Researcher: What are the two chains?

Modeller: The target is a SnoaL-like domain-containing protein from Pseudomonadota, and the binder is a 67-residue minibinder.
Target sequence: MMNSATQLLQSYIEGPHDAASVLSLFAEDGVLEAPYFATFGMPWQFKGHAALAATFGHLPHIYPDLRFENLRITCESDHVAVGEYEFIATSAKTGRRVHQLSNITVVEKRGRISLLREFQNIAEIALALFADGLAGVDIPVDRALRIGAYSGQS
Starting binder: MSEDFSKEGREVVKVLPDIAIVGKSNGSEEDARRFLRFLMRYYGIKDEEERKLIEELFEEVYKKIKQ

Co-folded model of the target and the binder:
């Protein structure tokens, strides 16, 4: 009856990517994290349905043809699933392609996603999103996250 | 007021409430300001007067969004 972490990860990758569909997978206080976004100087946490809706509502405008393919579950337990998948998209702004291997972890609580954390290739994303590619991005290396220094995750 | 913004500036202005929501949810206005600066750069807003006006408008929006 309740979804497992593996089922939630499968639904996230294989299901519809509209904001309402994605939000239905997350607990009300669920968190999406993309730690390498800190290297862009962006928020790397999106906590709760309001922040998630804001984020997923804009994603189709950035990547109109976004799809996820080739999910591989690499580790699973009662409440955690880890996988790899391919993120495939074309930037609406530049016409440049993204096709990258991504790593993803889902933590389940009471049948919903309490944490979804993924690590993406931000160099490819910058090359795709900005007209000047990597030169167009301020990369504040002093803000890169480290283990034990996640105080900004509050 | 909105007639003072470029096409790209108007796109950023439309999403200021969402930017504020991310910051409030994280408990970090700095996160919201980083997100705003990222989006202004993404949309190619380079005019310093326009960037300043957007940041001022963001401050008003941020104060109105409740946590």
């Amino acid at each position: 009856m309740m979804n497992s972490a593996t089922q939630l990860l499968q639904s996230y990758i294989e299901g519809p990517h509209d904001a309402a569909s994605v939000l239905s997978l997350f607990a009300e206080d669920g968190v999406l994290e993309a730690p390498y976004f800190a290297t862009f100087g962006m928020p790397w946490q999106f906590k709760g349905h309001a922040a998630l809706a804001a984020t997923f509502g804009h994603l189709p405008h950035i990547y109109p043809d976004l799809r996820f393919e080739n999910l591989r579950i690499t580790c699973e337990s009662d409440h955690v699933a880890v996988g790899e998948y391919e993120f495939i998209a074309t930037s609406a702004k530049t016409g440049r392609r993204v096709h990258q291997l991504s790593n993803i972890t889902v933590v389940e609580k009471r049948g919903r996603i309490s944490l979804l954390r993924e690590f993406q290739n931000i160099a490819e994303i910058a090359l795709a999103l900005f007209a000047d590619g990597l030169a167009g991005v301020d990369i504040p290396v002093d803000r890169a996250l480290r283990i034990g220094a996640y105080s900004g995750q509050s | 007021m909105s007639e003072d913004f470029s096409k790209e500036g108007r796109e950023v202005v439309k999403v200021l409430p969402d930017i504020a929501i991310v910051g409030k949810s994280n408990g970090s206005e700095e996160d919201a300001r980083r997100f705003l600066r990222f989006l202004m750069r993404y949309y190619g807003i380079k005019d310093e007067e326009e960037r300043k006006l957007i940041e001022e408008l963001f401050e008003e929006v941020y104060k109105k969004i409740k946590q």

Researcher: Where does the binder sit?

Modeller: Helices 1 and 2 of the binder do the work. Helix 1 runs along target residues Ala50, Ala51, Ala54 and His58, with the binder's Asp18 hydrogen-bonding to His58 and its Asn26 to the backbone of Gln45. Helix 2 lays Phe35 and Phe38 on a greasy patch around the target's Met42, Pro43 and Phe130, and Tyr42 against the target's Lys93 and Leu129. Every pose and every verdict here comes from a structure prediction model; no assay has tested any of it.

Researcher: Take Asn26→Pro/Arg34→Tyr/Tyr43→Trp, one swap on helix 1 and two on helix 2. Is predicted binding stronger or weaker?

Modeller: Weaker, by a wide margin, so the start stays the best design so far. Asn26 had bonded to the target's Gln45 backbone, Arg34 had sat near the like-charged Arg143, and Tyr43 had only grazed Lys93. The model settles on no reliable pose for the variant, so there are no new contacts to read. Proline probably hurts, since it lacks asparagine's amide and tends to disrupt helices, but the three swaps can't be separated.

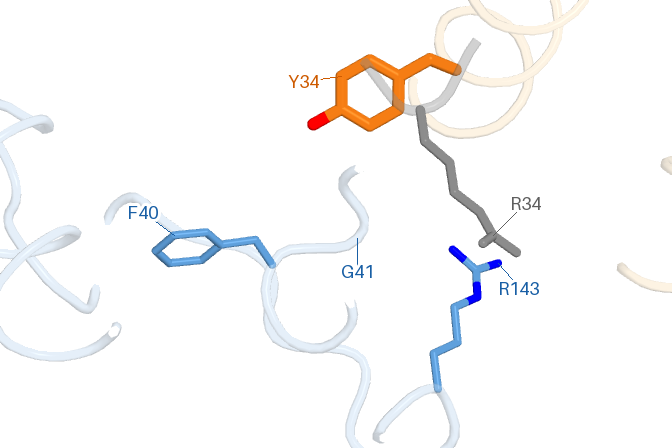
Binder swap Arg34→Tyr laid onto the earlier design's pose, with the old side chain gray, the new one orange, and the target's Phe40, Gly41 and Arg143 blue. In every panel, a dashed line is a polar contact in that particular model; the description keeps to bonds found in a majority of the models.

Researcher: Next, Asp18→Tyr on helix 1 with Asp31→Asn/Phe35→Leu on helix 2. What happens to complex formation?

Modeller: It is predicted to be strongly disfavoured, and the start remains in place. Asp18 had touched the target's Ala54 and hydrogen-bonded to His58, while Asp31 and Phe35 had both rested on Pro43. Again the pose is too uncertain to show what replaces them. Tyrosine's bulk and missing charge may suit the spot beside His58 poorly, though any of the three could be responsible.

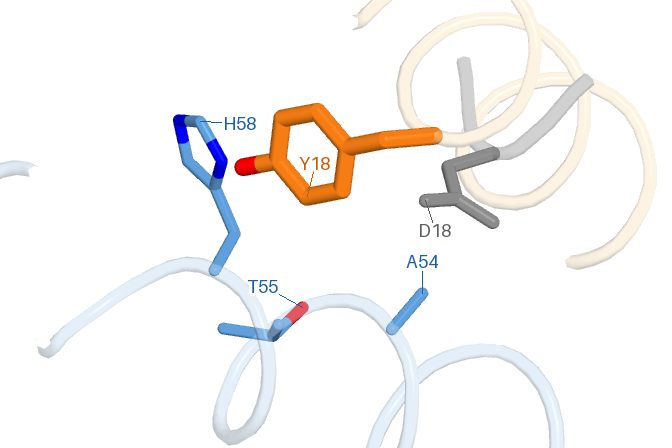
Binder swap Asp18→Tyr beside the target's Ala54, Thr55 and His58.

Researcher: Does Ser25→Glu/Asn26→Asp/Tyr42→Gln enhance binding? The first two are at the end of helix 1, the third on helix 2.

Modeller: No, it is predicted to be much diminished, and the start is kept. Ser25 had made only slight contact with the target's Lys47 and Ala51, Asn26 held the Gln45 backbone, and Tyr42 covered Lys93, Leu129 and Phe130. No trustworthy pose shows the new side chains. One plausible cost is glutamine's lack of an aromatic ring to cover that last group.

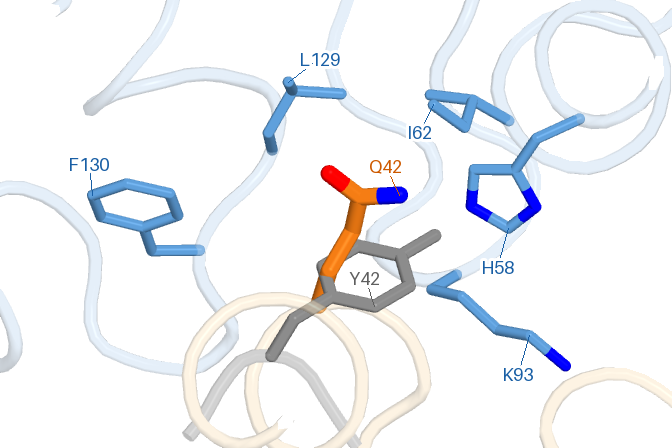
Binder swap Tyr42→Gln beside the target's His58, Ile62, Lys93, Leu129 and Phe130.

Researcher: How does Phe35→Tyr/Tyr42→Phe, both on helix 2, stack up against the best design so far?

Modeller: Far behind it, by prediction, so neither swap is carried forward. Yet this pose is readable, and it looks similar: Tyr35 still rests on the target's Met42 and Pro43, and Phe42 keeps Lys93 and Leu129, trading Phe130 for Ile62. Elsewhere, the binder's Asp18 loses its hydrogen bond to His58. That loss may contribute, but the contacts don't really account for so large a drop.

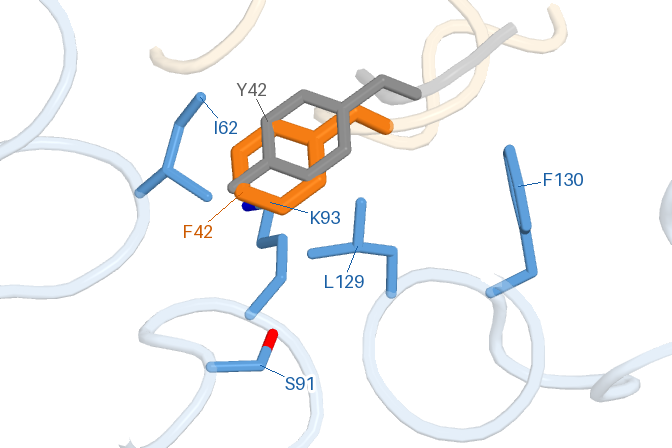
Binder swap Tyr42→Phe beside the target's Ile62, Ser91, Lys93, Leu129 and Phe130.

Researcher: Categorise Arg34→Tyr/Tyr42→Trp/Tyr43→Phe, all on helix 2: affinity-enhancing, reducing or neutral?

Modeller: Strongly affinity-reducing, as modelled, and the start stands. Arg34 had lain against the target's Arg143, Tyr42 against Lys93, Leu129 and Phe130, and Tyr43 barely reached Lys93. The new pose can't be relied on. Tryptophan may simply be too big for position 42, but the set doesn't isolate it.

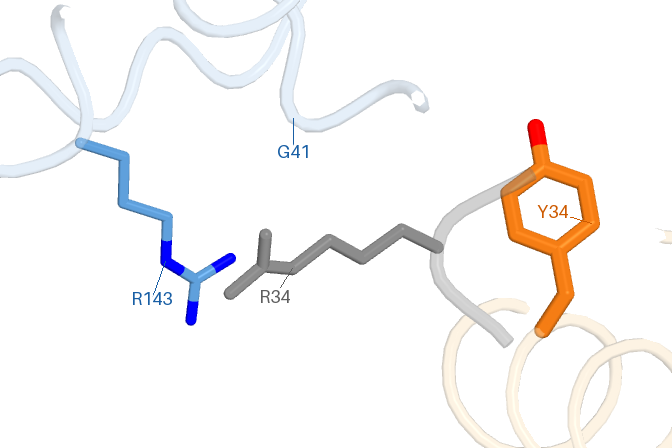
Binder swap Arg34→Tyr laid onto the earlier design's pose, beside the target's Gly41 and Arg143.

Researcher: Now Arg34→Val/Tyr42→Phe on helix 2. Stronger or weaker?

Modeller: Neither; the two are predicted to be about equal, and the start is retained. Val34 leaves the target's Arg143 and settles on Met42 and Pro43, while Phe42 again touches Ile62, Lys93 and Leu129. Against that, the binder's Val22 and Asp31 lose Pro43, and Asp18 loses its bond to His58. Gains and losses may roughly cancel. That missing Asp18 bond evidently needn't be ruinous by itself.

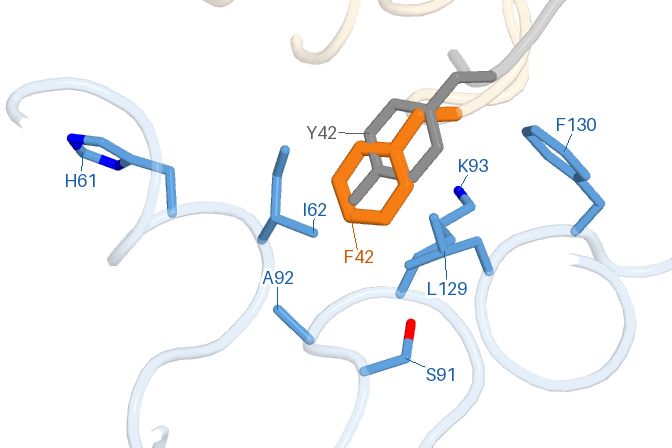
Binder swap Tyr42→Phe beside the target's His61, Ile62, Ser91, Ala92, Lys93, Leu129 and Phe130.

Researcher: What does Asp18→Ser on helix 1, with Arg34→Leu/Tyr42→Gln on helix 2, do to complex formation?

Modeller: It is predicted to be heavily disfavoured, leaving the start in place. The old contacts were Asp18 with the target's Ala54 and His58, Arg34 with Arg143, and Tyr42 with Lys93, Leu129 and Phe130. What the new residues do is unclear, because the pose is unreliable. Serine is shorter than aspartate and uncharged, which probably weakens the link to His58, but the blame may be shared.

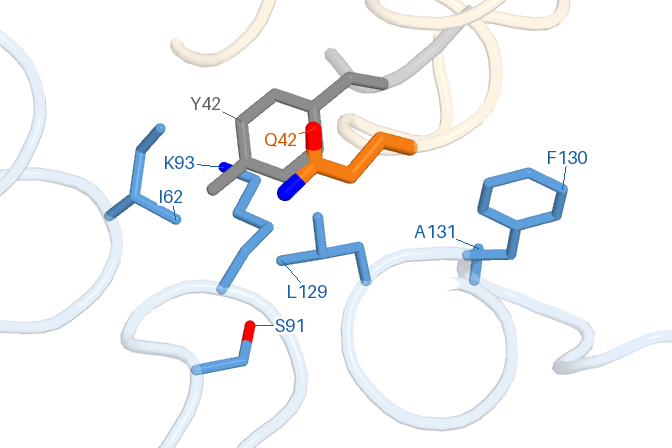
Binder swap Tyr42→Gln beside the target's Ile62, Ser91, Lys93, Leu129, Phe130 and Ala131.

Researcher: Is binding enhanced by Asp18→Leu on helix 1 plus Phe38→Ala/Arg41→Met on helix 2?

Modeller: No, the model has it greatly diminished, and the start holds. Phe38 had filled the space against the target's Phe40, Met42 and Phe130; Asp18 had bonded to His58; Arg41 had only brushed the stretch from Phe130 to Asp138. No dependable pose emerges. Alanine is far smaller than phenylalanine, so a gap in the greasy patch is a likely contributor.

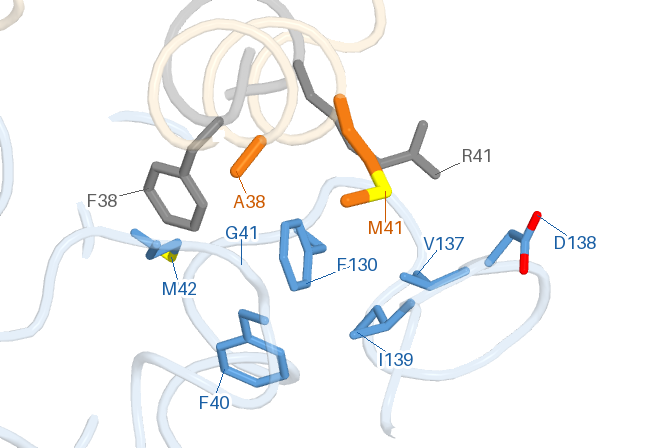
Binder swaps Phe38→Ala and Arg41→Met beside the target's Phe40, Gly41, Met42, Phe130, Val137, Asp138 and Ile139.

Researcher: How does Val15→Gln/Ser25→Gln/Asn26→His, all on helix 1, compare with the best design so far?

Modeller: Well behind it, on the predictions, so the start continues. Val15 had rested on the target's His58, Ser25 had little contact, and Asn26 held the Gln45 backbone. The variant's own contacts can't be read with confidence. Histidine's ring is bulkier than asparagine's amide and may not keep that bond, though this remains one suspect among three.

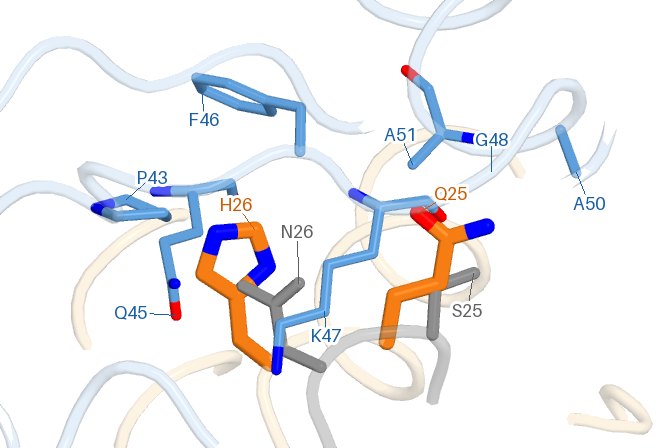
Binder swaps Ser25→Gln and Asn26→His laid onto the earlier design's pose, beside the target's Pro43, Gln45, Phe46, Lys47, Gly48, Ala50 and Ala51.

Researcher: Categorise Val15→Ala on helix 1 with Arg51→Lys on helix 3.

Modeller: Affinity-enhancing, by prediction; both swaps are carried forward in a new best design so far. The local contacts don't explain it: Ala15 touches the target's His58 less than Val15 did, and residue 51 has no steady contact before or after. Elsewhere, the binder's Arg34 now reaches Pro43 and Tyr42 reaches Ile62, while Val22 leaves Pro43. Perhaps the smaller alanine lets the helices settle better.

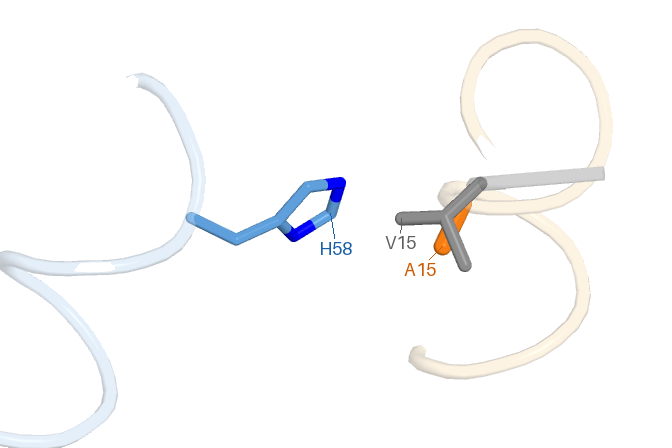
Binder swap Val15→Ala beside the target's His58.

Researcher: On that design, try Ile21→Thr/Lys24→Val on helix 1 and Arg34→Val on helix 2. Stronger or weaker?

Modeller: Stronger, the model predicts, and all three swaps are kept. Thr21 still sits on the target's Ala50, and residue 24 has no steady contact either way. Val34 trades Gly41 for Met42 while keeping Pro43, a sensible place for an uncharged, greasy side chain. Unedited binder residues gain too: Glu8 forms a salt bridge with Lys93, and Ser25 bonds to the Lys47 backbone. Which swap matters most is unknown.

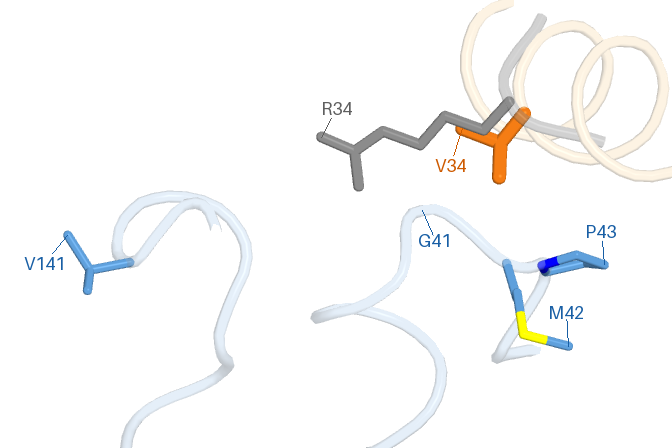
Binder swap Arg34→Val beside the target's Gly41, Met42, Pro43 and Val141.

Researcher: And Asp18→Pro/Val22→Thr/Ser25→Asn, all on helix 1? What becomes of complex formation?

Modeller: It is predicted to be strongly disfavoured, so none is adopted. Asp18 had bonded to the target's His58, Val22 had covered Phe46 and Ala51, and Ser25 had bonded to the Lys47 backbone. The model finds no pose to trust. Proline can't replace aspartate's charged group and may disturb the helix, but the other two swaps could also hurt.

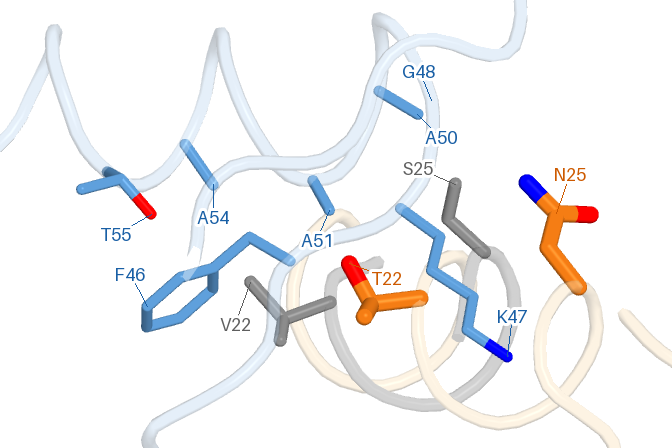
Binder swaps Val22→Thr and Ser25→Asn beside the target's Phe46, Lys47, Gly48, Ala50, Ala51, Ala54 and Thr55.

Researcher: Does Glu8→Asp on helix 1 with Phe35→Tyr/Tyr42→Phe on helix 2 enhance binding?

Modeller: Yes, it is predicted to be enhanced, and all three swaps go forward. Asp8 keeps the salt bridge to the target's Lys93. Tyr35 stays on Pro43 but gives up His58, which Ala15 now covers. Phe42 keeps Ile62, Lys93 and Leu129, losing only the hydrogen bond to Lys93's backbone. The greasy contacts probably matter more there than that bond. The same pair at 35 and 42 fared far worse on the starting design, so the surroundings appear to count.

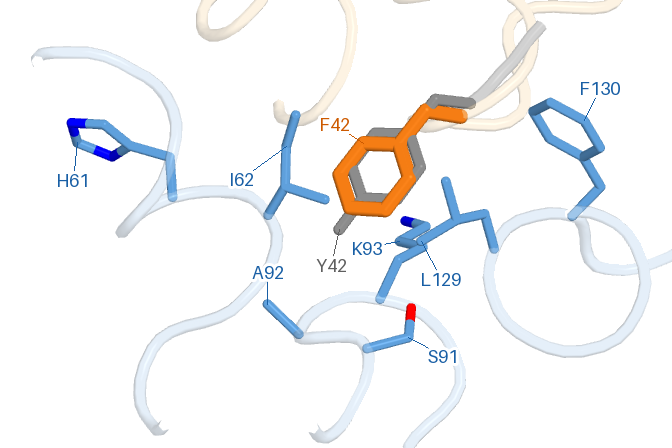
Binder swap Tyr42→Phe beside the target's His61, Ile62, Ser91, Ala92, Lys93, Leu129 and Phe130.

Researcher: How does Phe38→Tyr/Arg41→Lys/Tyr43→Phe, all on helix 2, stack up?

Modeller: Far behind the best design so far, as computed, and it is set aside. Phe38 had touched the target's Met42, Pro43, Ile62, Leu129 and Phe130, Arg41 had bonded to the Gly136 backbone, and Tyr43 had little contact. The replacement contacts are too uncertain to describe. Tyrosine would bring a polar hydroxyl into greasy surroundings, a possible cost, but the swaps come together.

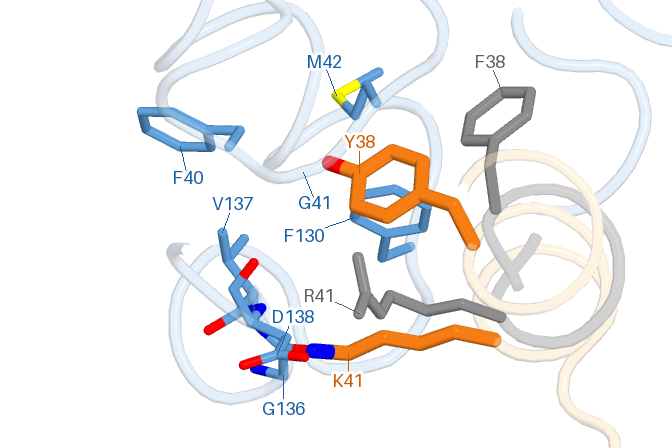
Binder swaps Phe38→Tyr and Arg41→Lys laid onto the earlier design's pose, beside the target's Phe40, Gly41, Met42, Phe130, Gly136, Val137 and Asp138.

Researcher: Categorise Asp8→Val/Ala15→Glu on helix 1 with Tyr43→Phe on helix 2.

Modeller: Strongly affinity-reducing, in the model's view, and nothing is carried forward. Val8 has no charge to pair with the target's Lys93, so that salt bridge goes, a likely part of the loss. Glu15 actually adds a hydrogen bond to His58, and Phe43 loses only a marginal contact. Elsewhere, Ser25 lets go of Lys47 and Ala51.

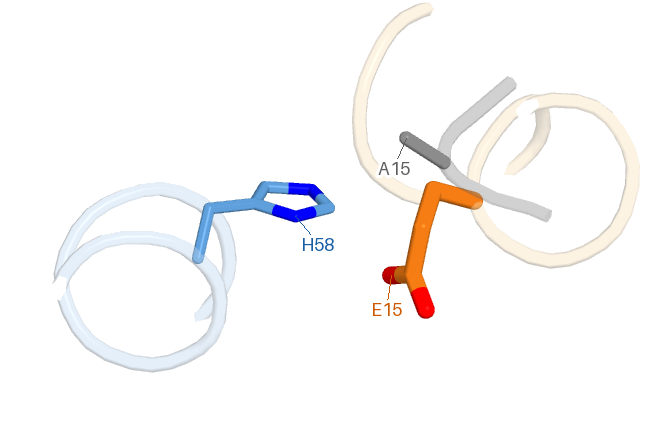
Binder swap Ala15→Glu beside the target's His58.

Researcher: Last, Ser25→Ala on helix 1, Val34→Ala on helix 2 and Glu49→Lys on helix 3. Stronger or weaker?

Modeller: Weaker, plainly though not drastically, by prediction; the swaps are dropped. Ala25 still touches the target's Ala51 but has no hydroxyl to bond to the Lys47 backbone. Ala34 barely meets Gly41 and Pro43, where Val34 had covered Met42 and Pro43. Residue 49 has no steady contact either way. Lost side-chain reach at 25 and 34 is the likeliest reason, with no way to divide it.

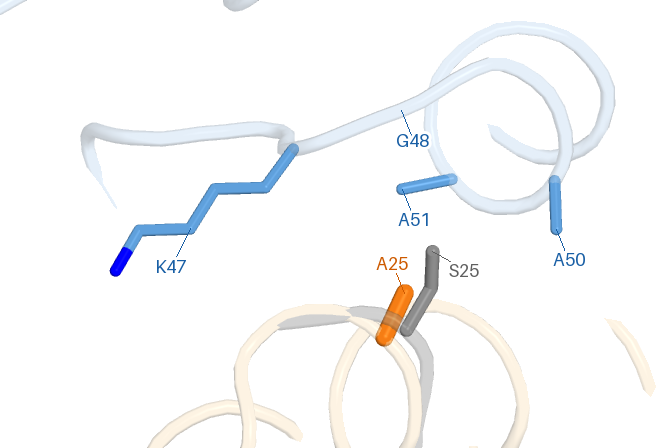
Binder swap Ser25→Ala beside the target's Lys47, Gly48, Ala50 and Ala51.

Researcher: So which design finishes on top?

Modeller: The one with Asp8, Tyr35 and Phe42, built on the earlier gains. It is predicted to bind far better than the start.
Final binder: MSEDFSKDGREVVKALPDIATVGVSNGSEEDARVYLRFLMRFYGIKDEEEKKLIEELFEEVYKKIKQ

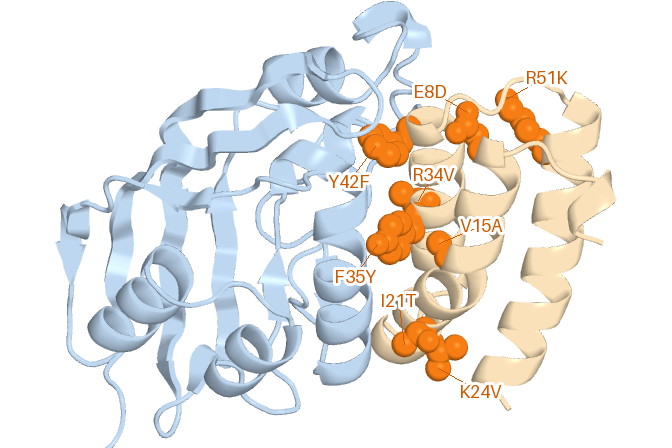
The whole final complex, target pale blue and binder pale orange, with side chains that differ from the start as orange spheres.

Researcher: What does this target want from a binder?

Modeller: On helix 2, the predictions favor greasy side chains over the target's Met42, Pro43, Ile62, Leu129 and Phe130: Phe38, a modest Val34, and an aromatic at 42, where phenylalanine works in the right surroundings. Sets with glutamine or tryptophan at 42, or tyrosine or leucine at 34, all fall far behind. Arg41 is best left alone.

On helix 1, they favor an acid at 8 for Lys93, a small Ala15 and Asp18 near His58, Val22 on Phe46 and Ala51, and Ser25 and Asn26 bonding to the target's backbone. Every set that changes 18, 22, 25 or 26 is predicted to do worse. Avoid proline within this helix, and avoid trimming contact residues to alanine; position 15 is the exception. Since most swaps were tested in company, these are leanings, not proofs.